The starting design is an antibody Fv set against the ATPase component of an ABC-type sugar transport system from Caballeronia. Every structure and binding outcome here is computed, and none has been checked by experiment.

Target: MIYVSSHRQPRDVLNCLEDKLPSVSTSKLGSASELLVGPNAWLVTLTPSQYGSTVKVQKSSEDYGGLPEPEMRFDIARCTT

Starting design: VH: QVQLQESGPGLVKPSETLSLTCTVSGFTSSYEEIHWVRQAPGKGLEWLGVIDLNGVTFYNTPFTSRLTISVDTSKNQFSLKLSSVTAADTAVYYCARELSSALAHWGQGTLVTVSS VL: EIVLTQSPDFQSVTPKEKVTITCRASQSVGSRLHWYQQKPDQSPKLLIKHASTLESGIPSRFSGSGSGTDFTLTINSLEAEDAATYYCQQYYSVRRTFGQGTKLEIK

This is the structural model for those sequences.
């Protein structure tokens, strides 16, 4: 599980993640955005915070075929910094 | 108009460290990441790694123990260091700017020869 | 590692002819594939983005198609200045890989 606080605004983070991550399906959950990445490999939850955004990343226990964790960490880092 | 230029010594002795600089000029506010790519004489393109403006890096697997990519944002300069070089590291080294996930702007390249 | 295999390695072609170059990926990359042109002693030049999107300033005789594992670069009416080596590149992974290249020469 990856948990990141960012000073970037949620729209900017979302646009970056949708551009950089493969096979993204995005849906809204309240004020948060949920991104399903790859063929059901990763769930990214993007939540507005007081000074920007919070990003939570969870790996599916049932899926094997997505990005390796080091690549996922790089993509999250480049979109949250 | 974005311009990238690689610089560094053209000759490096085996076992030493190859050190290059990529200077980016022109429209710098729009670039996202800088990539390093090399091409051995007569061979294809080999991707080495990437760095963003905050210094976050990702290296190609064969190079993780020998490669360091860094950035000095005050000078718009990106550096590559490759340690413990051999003749197999002889190549033209390019830096390239990623724009919308594509390597849209490339430097002219610099030949580095590894020879005794 | 995602391996890209181009075909052919080399082709000698006559001006005005249609040229087709293929790139096959060892696993699906969706549409996350670019094409580059490299002329002798020059840096690579971006031709096609995202499998099929022509880069600004590139002549319309160039086109790209495909998805998943099989991709094609087409030059509909070859010009003399198109003599170059062509590379596909996947960006599905942060670790980018290139095909081995396809060299086109003019007869």
């Amino acid at each position: 599980m990856i948990y990141v606080s960012s000073h970037r605004q949620p729209r900017d983070v979302l646009n970056c993640l949708e551009d950089k991550l493969p096979s993204v399906s995005t849906s809204k959950l309240g004020s948060a955005s949920e991104l399903l990445v790859g063929p059901n490999a990763w769930l990214v939850t993007l939540t507005p915070s007081q000074y920007g955004s919070t990003v939570k990343v969870q790996k599916s226990s049932e899926d094997y075929g997505g990005l390796p964790e080091p690549e996922m960490r790089f993509d999250i880092a480049r979109c949250t910094t | 108009q974005v311009q990238l230029q690689e610089s560094g010594p053209g000759l490096v002795k085996p076992s030493e460290t190859l050190s290059l600089t990529c200077t980016v000029s022109g429209f710098t506010s729009s670039y996202e990441e800088i990539h390093w790519v090399r091409q051995a004489p007569g061979k294809g393109l080999e991707w080495l790694g990437v760095i963003d403006l905050n210094g976050v890096t990702f290296y190609n697997t064969p190079f993780t123990s020998r490669l360091t990519i860094s950035v000095d944002t005050s000078k718009n300069q990106f550096s590559l260091k490759l340690s413990s070089v051999t003749a197999a590291d002889t190549a033209v080294y390019y830096c390239a700017r990623e724009l919308s996930s594509a390597l849209a702007h490339w430097g002219q390249g610099t030949l580095v020869t590894v020879s005794s | 590692e995602i391996v890209l295999t181009q075909s052919p390695d080399f082709q000698s072609v006559t001006p005005k002819e249609k040229v087709t170059i293929t790139c096959r990926a060892s696993q699906s990359v969706g549409s996350r594939l670019h094409w580059y042109q490299q002329k002798p002693d020059q840096s690579p030049k971006l031709l096609i983005k995202h499998a099929s999107t022509l880069e600004s300033g590139i002549p319309s005789r160039f086109s790209g198609s495909g998805s998943g594992t099989d991709f094609t670069l087409t030059i509909n009416s070859l010009e003399a200045e198109d003599a170059a080596t062509y590379y596909c590149q996947q960006y599905y992974s942060v670790r980018r890989t290139f095909g081995q290249g396809t060299k086109l020469e003019i007869k």

Binder residues carry HC (heavy chain) or LC (light chain), with numbering sequential along each chain; unprefixed residues are the target's.

HC Val50, HC Val56, HC Phe58 and LC Val94 gather around Phe74 on a target helix. HC Glu33 and HC Glu98 each form salt bridges with Lys20 and Arg78, while LC Arg96 puts a like charge near Arg78. LC Arg32 hydrogen-bonds to the target backbone from Asp19 to Leu21, and LC Tyr92 rests against Pro22 in a loop. This is the first working design, and each mutant is made from, and compared with, the working design of the moment.

## Mutant 1: HC 58 and 98, LC 92

Against the working design, tryptophan in place of HC Phe58, methionine in place of HC Glu98 and phenylalanine in place of LC Tyr92 likely lose heavily on binding. The original residues cover Pro70, Glu71 and Phe74, pair with Lys20 and Arg78, and touch Pro22, respectively. Methionine cannot form salt bridges, but the mutant has no reliable pose, and no single mutation can be blamed.

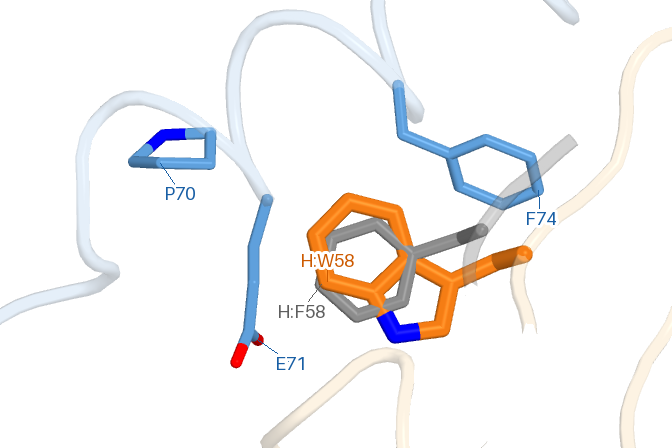
Tryptophan (orange) in place of HC Phe58 (gray), with target Pro70, Glu71 and Phe74 in blue. Each close-up shows one of several predicted models, with close polar atoms joined by dashes; some don't hold up in repeat predictions, and the text doesn't count them.

## Mutant 2: LC 32, 92 and 94

Valine in place of LC Arg32, leucine in place of LC Tyr92 and methionine in place of LC Val94 appear highly detrimental to predicted binding. The mutant's placement is uncertain. Valine cannot supply arginine's hydrogen bonds to the target backbone, though disturbed packing at Pro22 or Phe74 could also matter.

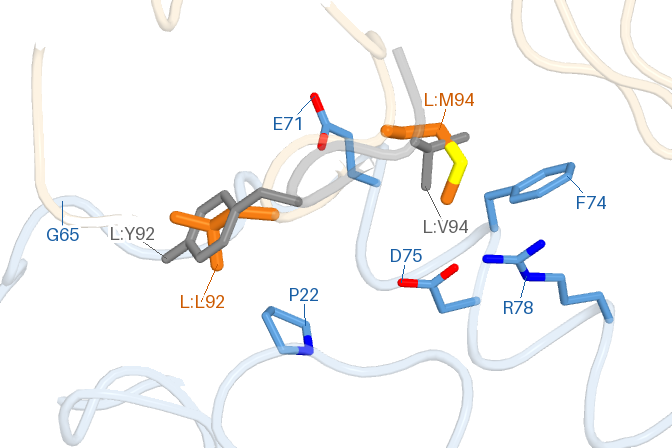
Methionine at LC 94 and leucine at LC 92, with target Pro22, Glu71 and Phe74.

## Mutant 3: HC 52, 57 and 58

With lysine in place of HC Asp52 and tyrosine in place of both HC Thr57 and HC Phe58, modelled binding drops sharply. The aspartate only grazes Arg78 and Thr81, and the threonine only grazes Phe74. Lysine might repel Arg78, or the added bulk might crowd the helix; no dependable structure emerges to distinguish these.

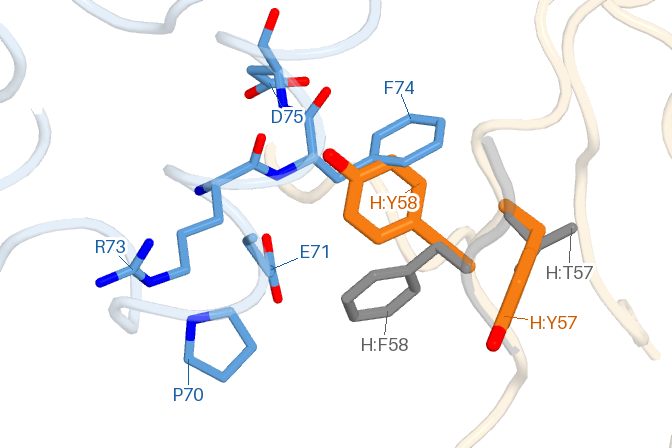
Tyrosines at HC 57 and 58, overlaid on the working design's pose, with target Pro70, Glu71 and Phe74.

## Mutant 4: HC 54

Alanine in place of HC Asn54 seems to leave predicted affinity intact. Asparagine lies against Thr81 and hydrogen-bonds to it, whereas alanine hardly reaches it, suggesting that this bond contributes little. The mutation is not kept.

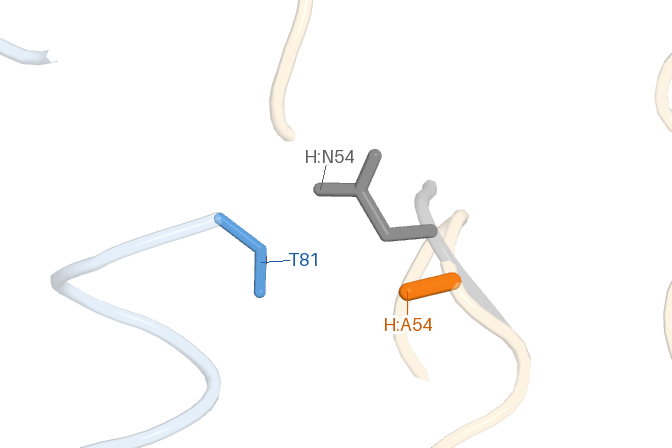
Alanine in place of HC Asn54, with target Thr81.

## Mutant 5: HC 50

With leucine in place of HC Val50, the binder is expected to hold the target much less tightly. Valine sits against Phe74, and the leucine mutant cannot be placed with confidence. Both side chains are hydrophobic, so size or branching is the likely problem.

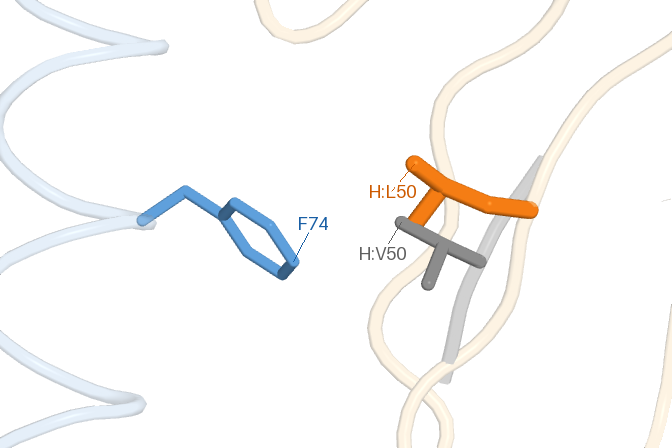
Leucine in place of HC Val50, with target Phe74.

## Mutant 6: HC 50

Per the model, tyrosine in place of HC Val50 probably impairs recognition severely. An aromatic ring could in principle stack on Phe74, yet no credible pose results. Together with leucine, this suggests there is little room for anything larger than valine.

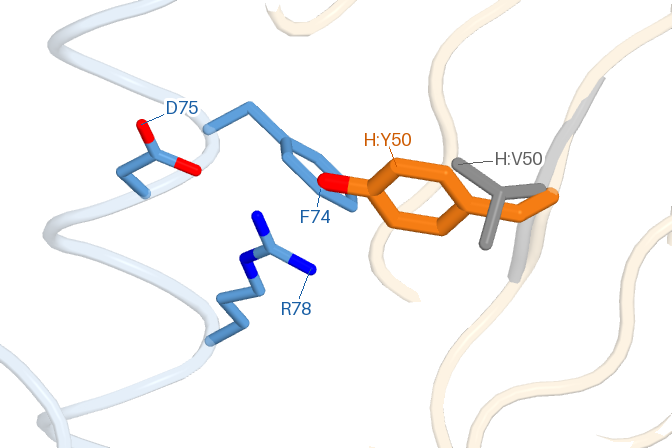
Tyrosine at HC 50, overlaid on the working design's pose, with target Phe74, Asp75 and Arg78.

## Mutant 7: HC 101, LC 32 and 94

Glutamine in place of HC Ser101, lysine in place of LC Arg32 and tyrosine in place of LC Val94 likely lose by a wide margin on computed binding. The new contacts are unresolved. Lysine keeps the charge but lacks arginine's broad, hydrogen-bonding head, and tyrosine may crowd Glu71 and Phe74. The serine only skims Asp19 and Lys20, but its replacement could contribute too.

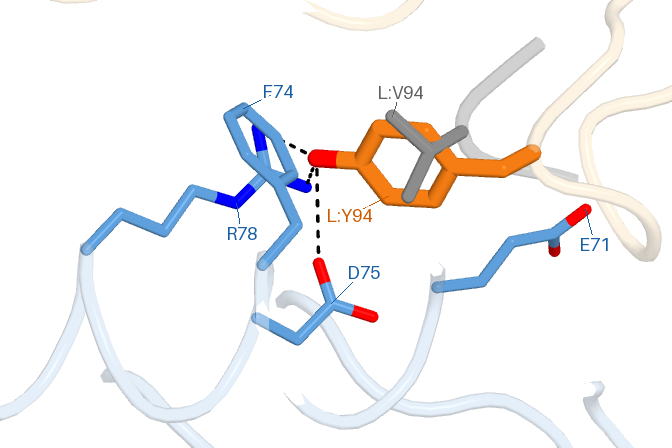
Tyrosine in place of LC Val94, with target Glu71, Phe74, Asp75 and Arg78.

## Mutant 8: HC 52

Threonine in place of HC Asp52 appears strongly beneficial to predicted binding. Where aspartate scarcely meets Arg78 and Thr81, threonine nestles against Phe74 and Arg78. Its methyl group plausibly suits the aromatic ring, and a neutral side chain is cheaper to bury than a carboxylate. This becomes the working design.

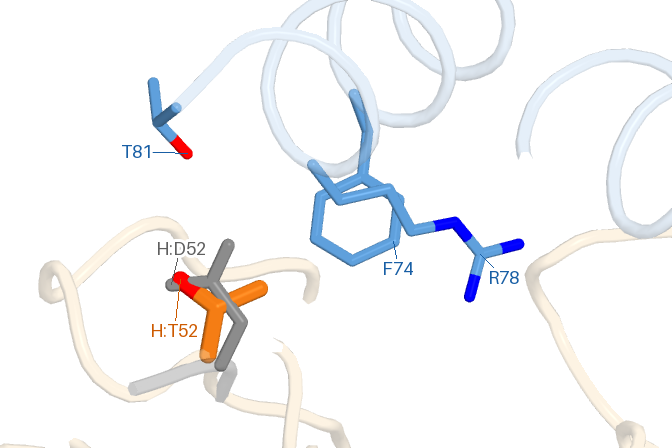
Threonine in place of HC Asp52, with target Phe74, Arg78 and Thr81.

## Mutant 9: LC 94

With tryptophan in place of LC Val94, binding drops steeply, per the model. Valine fits against Glu71 and Phe74 while its backbone hydrogen-bonds to Glu71. The mutant finds no convincing pose, probably because the indole ring is too large for this spot.

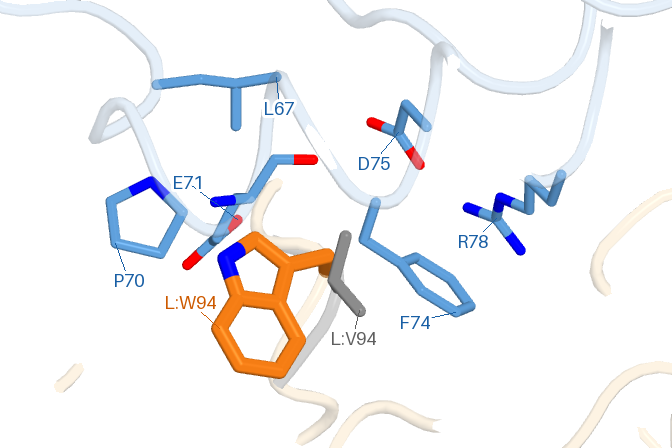
Tryptophan at LC 94, overlaid on the working design's pose, with target Glu71, Phe74 and Asp75.

## Mutant 10: LC 95

Tyrosine in place of LC Arg95 seems to leave computed affinity about the same. Either residue only brushes Glu71. Nearby, LC Ser93 switches its hydrogen bond from Glu71 to Asp75, and LC Val94 loses its backbone bond to Glu71. These shifts may roughly balance, and the working design stands.

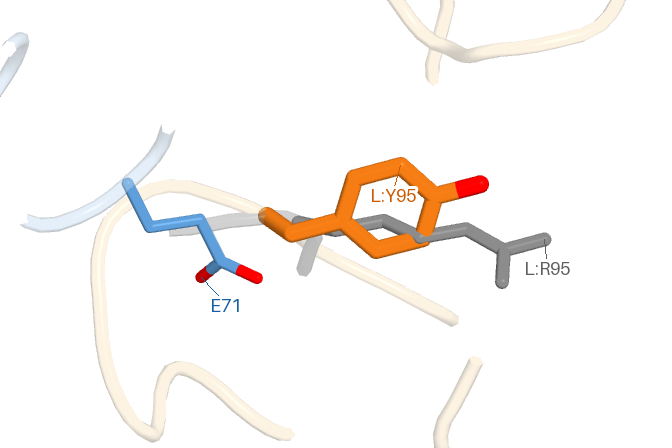
Tyrosine in place of LC Arg95, with target Glu71.

## Mutant 11: HC 58 and 98, LC 92

With asparagine in place of HC Phe58, methionine in place of HC Glu98 and isoleucine in place of LC Tyr92, the binder is predicted to bind less tightly. Asparagine retains Phe74 but gives up Pro70 and Glu71, and methionine forfeits the salt bridges to Lys20 and Arg78. Isoleucine still meets Pro22, while LC Ser93 loses its bond to Glu71. Any of these losses could contribute.

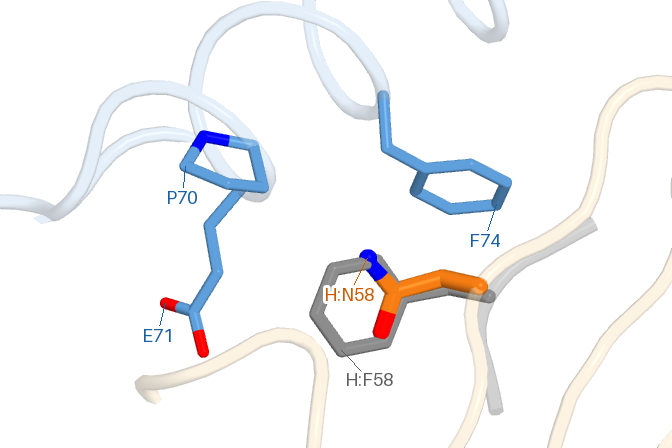
Asparagine in place of HC Phe58, with target Pro70, Glu71 and Phe74.

## Mutant 12: HC 54, 100 and 102

Per the model, tyrosine in place of HC Asn54, asparagine in place of HC Ser100 and isoleucine in place of HC Ala102 probably enhance recognition. Tyrosine maintains the packing against Thr81, HC Asn100 comes just within reach of Asp19 and Lys20, and HC 102 still makes no lasting contact. LC Arg32 gains a hydrogen bond to the Glu18 backbone, although HC Glu98 now lies near the like-charged Asp19. The benefit may be indirect, and all three mutations are carried forward together.

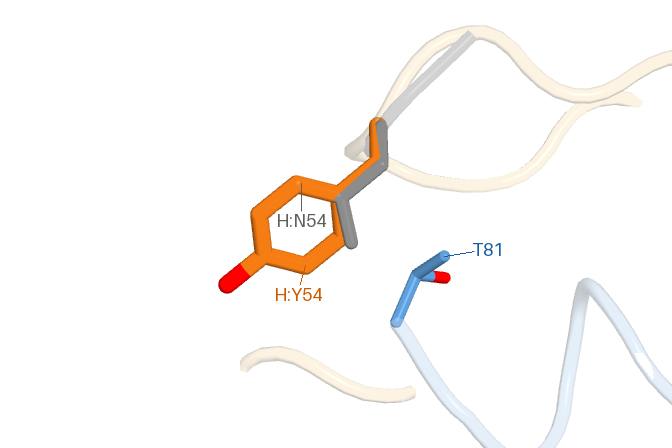
Tyrosine in place of HC Asn54, with target Thr81.

## Mutant 13: HC 58

Against the working design, tyrosine in place of HC Phe58 likely ties on predicted binding. Both rings cover Pro70, Glu71 and Phe74, so the hydroxyl apparently adds little, and phenylalanine stays. This hints that mutant 3 suffers from its other mutations, though the background differs.

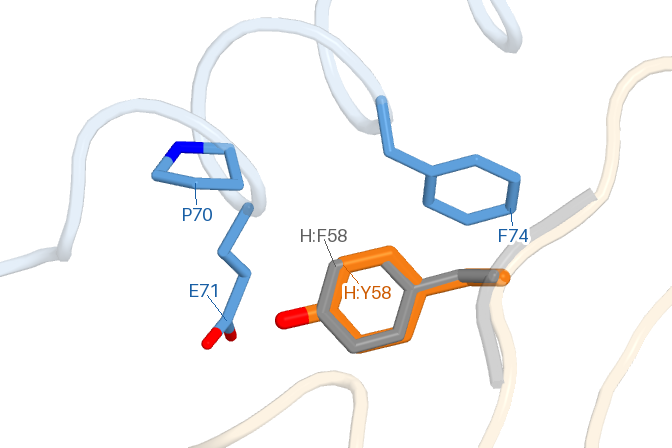
Tyrosine in place of HC Phe58, with target Pro70, Glu71 and Phe74.

## Mutant 14: HC 33

Tryptophan in place of HC Glu33 appears very damaging to modelled binding. In the working design, this glutamate forms a salt bridge with Arg78. The mutant has no trustworthy pose, and lost charge, added bulk or both could be responsible.

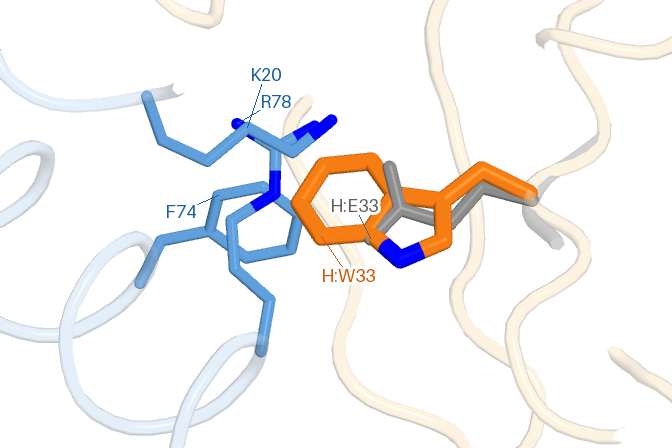
Tryptophan at HC 33, overlaid on the working design's pose, with target Lys20, Phe74 and Arg78.

## Mutant 15: HC 54 and 104, LC 95

With alanine in place of HC Tyr54, aspartate in place of HC Ala104 and tyrosine in place of LC Arg95, binding rises, per the model. LC Tyr95 now leans on Glu71, which arginine only brushes. Alanine largely lets go of Thr81, HC 104 has no stable target contact before or after, and LC Arg32 stops packing against Pro22. Alanine at HC 54 and tyrosine at LC 95 are each neutral alone in earlier backgrounds, so the contacts do not fully explain the gain. All three enter the working design.

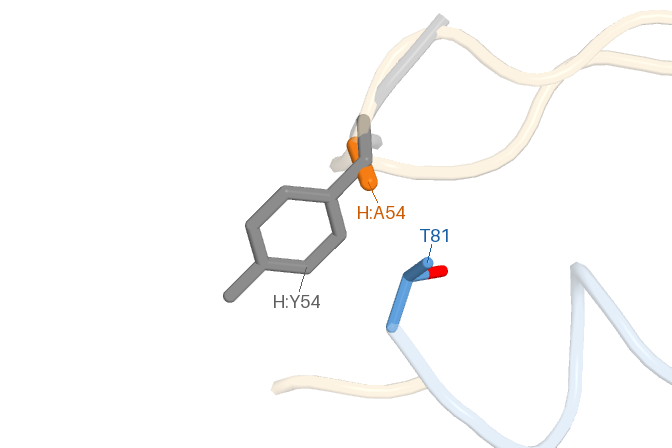
Alanine in place of HC Tyr54, with target Thr81.

## Mutant 16: HC 52 and 101, LC 94

Aspartate in place of both HC Thr52 and HC Ser101, with histidine in place of LC Val94, seems to diminish predicted affinity greatly. No pose is well supported, and each mutation is suspect. The first undoes the threonine's fit against Phe74 and Arg78, the second puts an acid where serine now hydrogen-bonds to Asp19, and the third adds bulk beside Glu71 and Phe74.

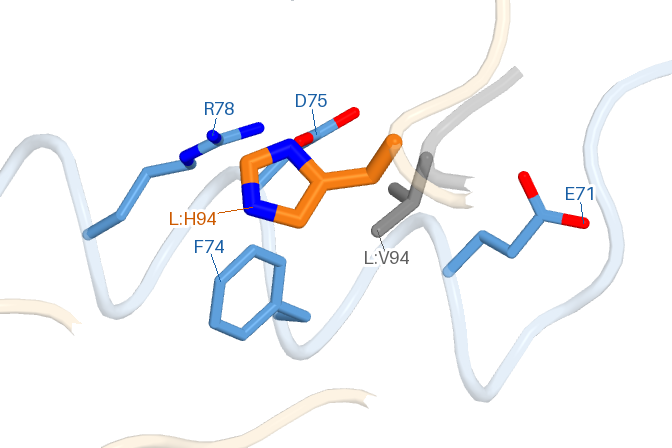
Histidine at LC 94, overlaid on the working design's pose, with target Glu71, Phe74 and Arg78.

## Mutant 17: HC 52 and 58, LC 92

With aspartate in place of HC Thr52, tyrosine in place of HC Phe58 and methionine in place of LC Tyr92, the binder is expected to bind far less tightly. Its position on the target is unclear. Since tyrosine is tolerated in mutant 13, and mutant 8 isolates threonine's advantage, aspartate is the likeliest cause. Losing the ring against Pro22 may add to it.

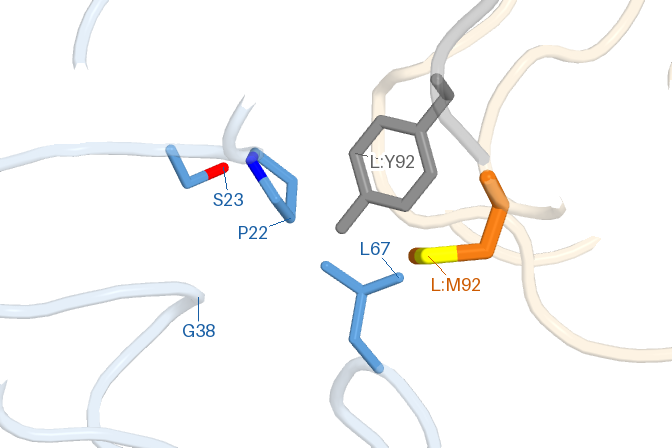
Methionine in place of LC Tyr92, with target Pro22, Ser23, Gly38 and Leu67.

## Mutant 18: HC 56

Per the model, isoleucine in place of HC Val56 probably leaves recognition intact. It keeps valine's contacts with Phe74 and Ala77 and extends to Thr81, while LC Arg32 settles back against Pro22. The extra contact brings no clear benefit, and valine stays.

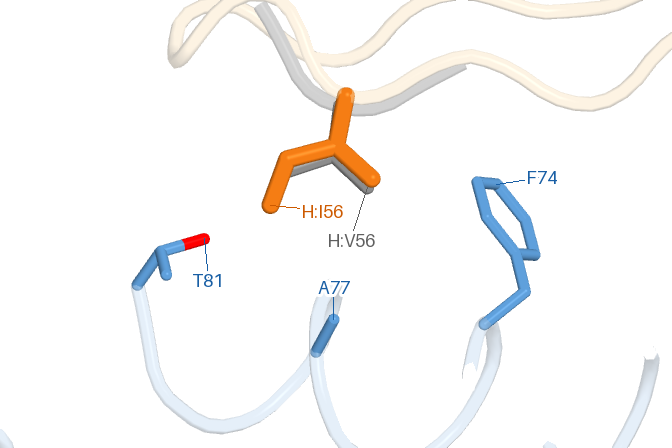
Isoleucine in place of HC Val56, with target Phe74, Ala77 and Thr81.

## What the target wants

The best design is mutant 15, predicted to bind far better than the start. It carries HC Thr52, HC Ala54, HC Asn100, HC Ile102, HC Asp104 and LC Tyr95.

Final design: VH: QVQLQESGPGLVKPSETLSLTCTVSGFTSSYEEIHWVRQAPGKGLEWLGVITLAGVTFYNTPFTSRLTISVDTSKNQFSLKLSSVTAADTAVYYCARELNSILDHWGQGTLVTVSS VL: EIVLTQSPDFQSVTPKEKVTITCRASQSVGSRLHWYQQKPDQSPKLLIKHASTLESGIPSRFSGSGSGTDFTLTINSLEAEDAATYYCQQYYSVYRTFGQGTKLEIK

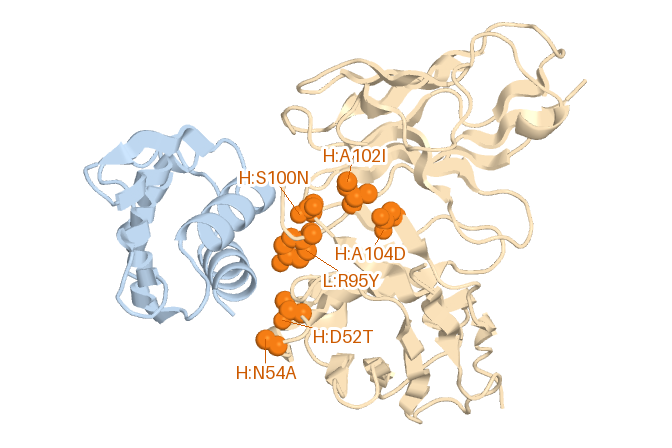
The whole final complex, with the target pale blue, the binder pale orange and side chains that differ from the start as orange spheres.

The predictions favor compact, uncharged side chains around Phe74: valine at HC 50 and LC 94, valine or isoleucine at HC 56, and threonine at HC 52, the clearest single gain. Phenylalanine or tyrosine at HC 58 extends this patch over Pro70 and Glu71.

Around that core, the favored design keeps acids at HC 33 and HC 98 facing Arg78, with HC Glu98 also reaching Lys20. LC Arg32 bonds to the backbone from Glu18 to Leu21, HC Ser101 bonds to Asp19, and LC Tyr92 covers Pro22. Of these positions, only HC 33 is varied alone. HC Tyr31, never mutated, lies against Arg8 and Asp12 and hydrogen-bonds to the latter. HC 54 and LC 95 accept quite different side chains.

The predictions argue against enlarging HC 50 or LC 94, putting a charge at HC 52, or trading the salt-bridging glutamates for hydrophobic residues.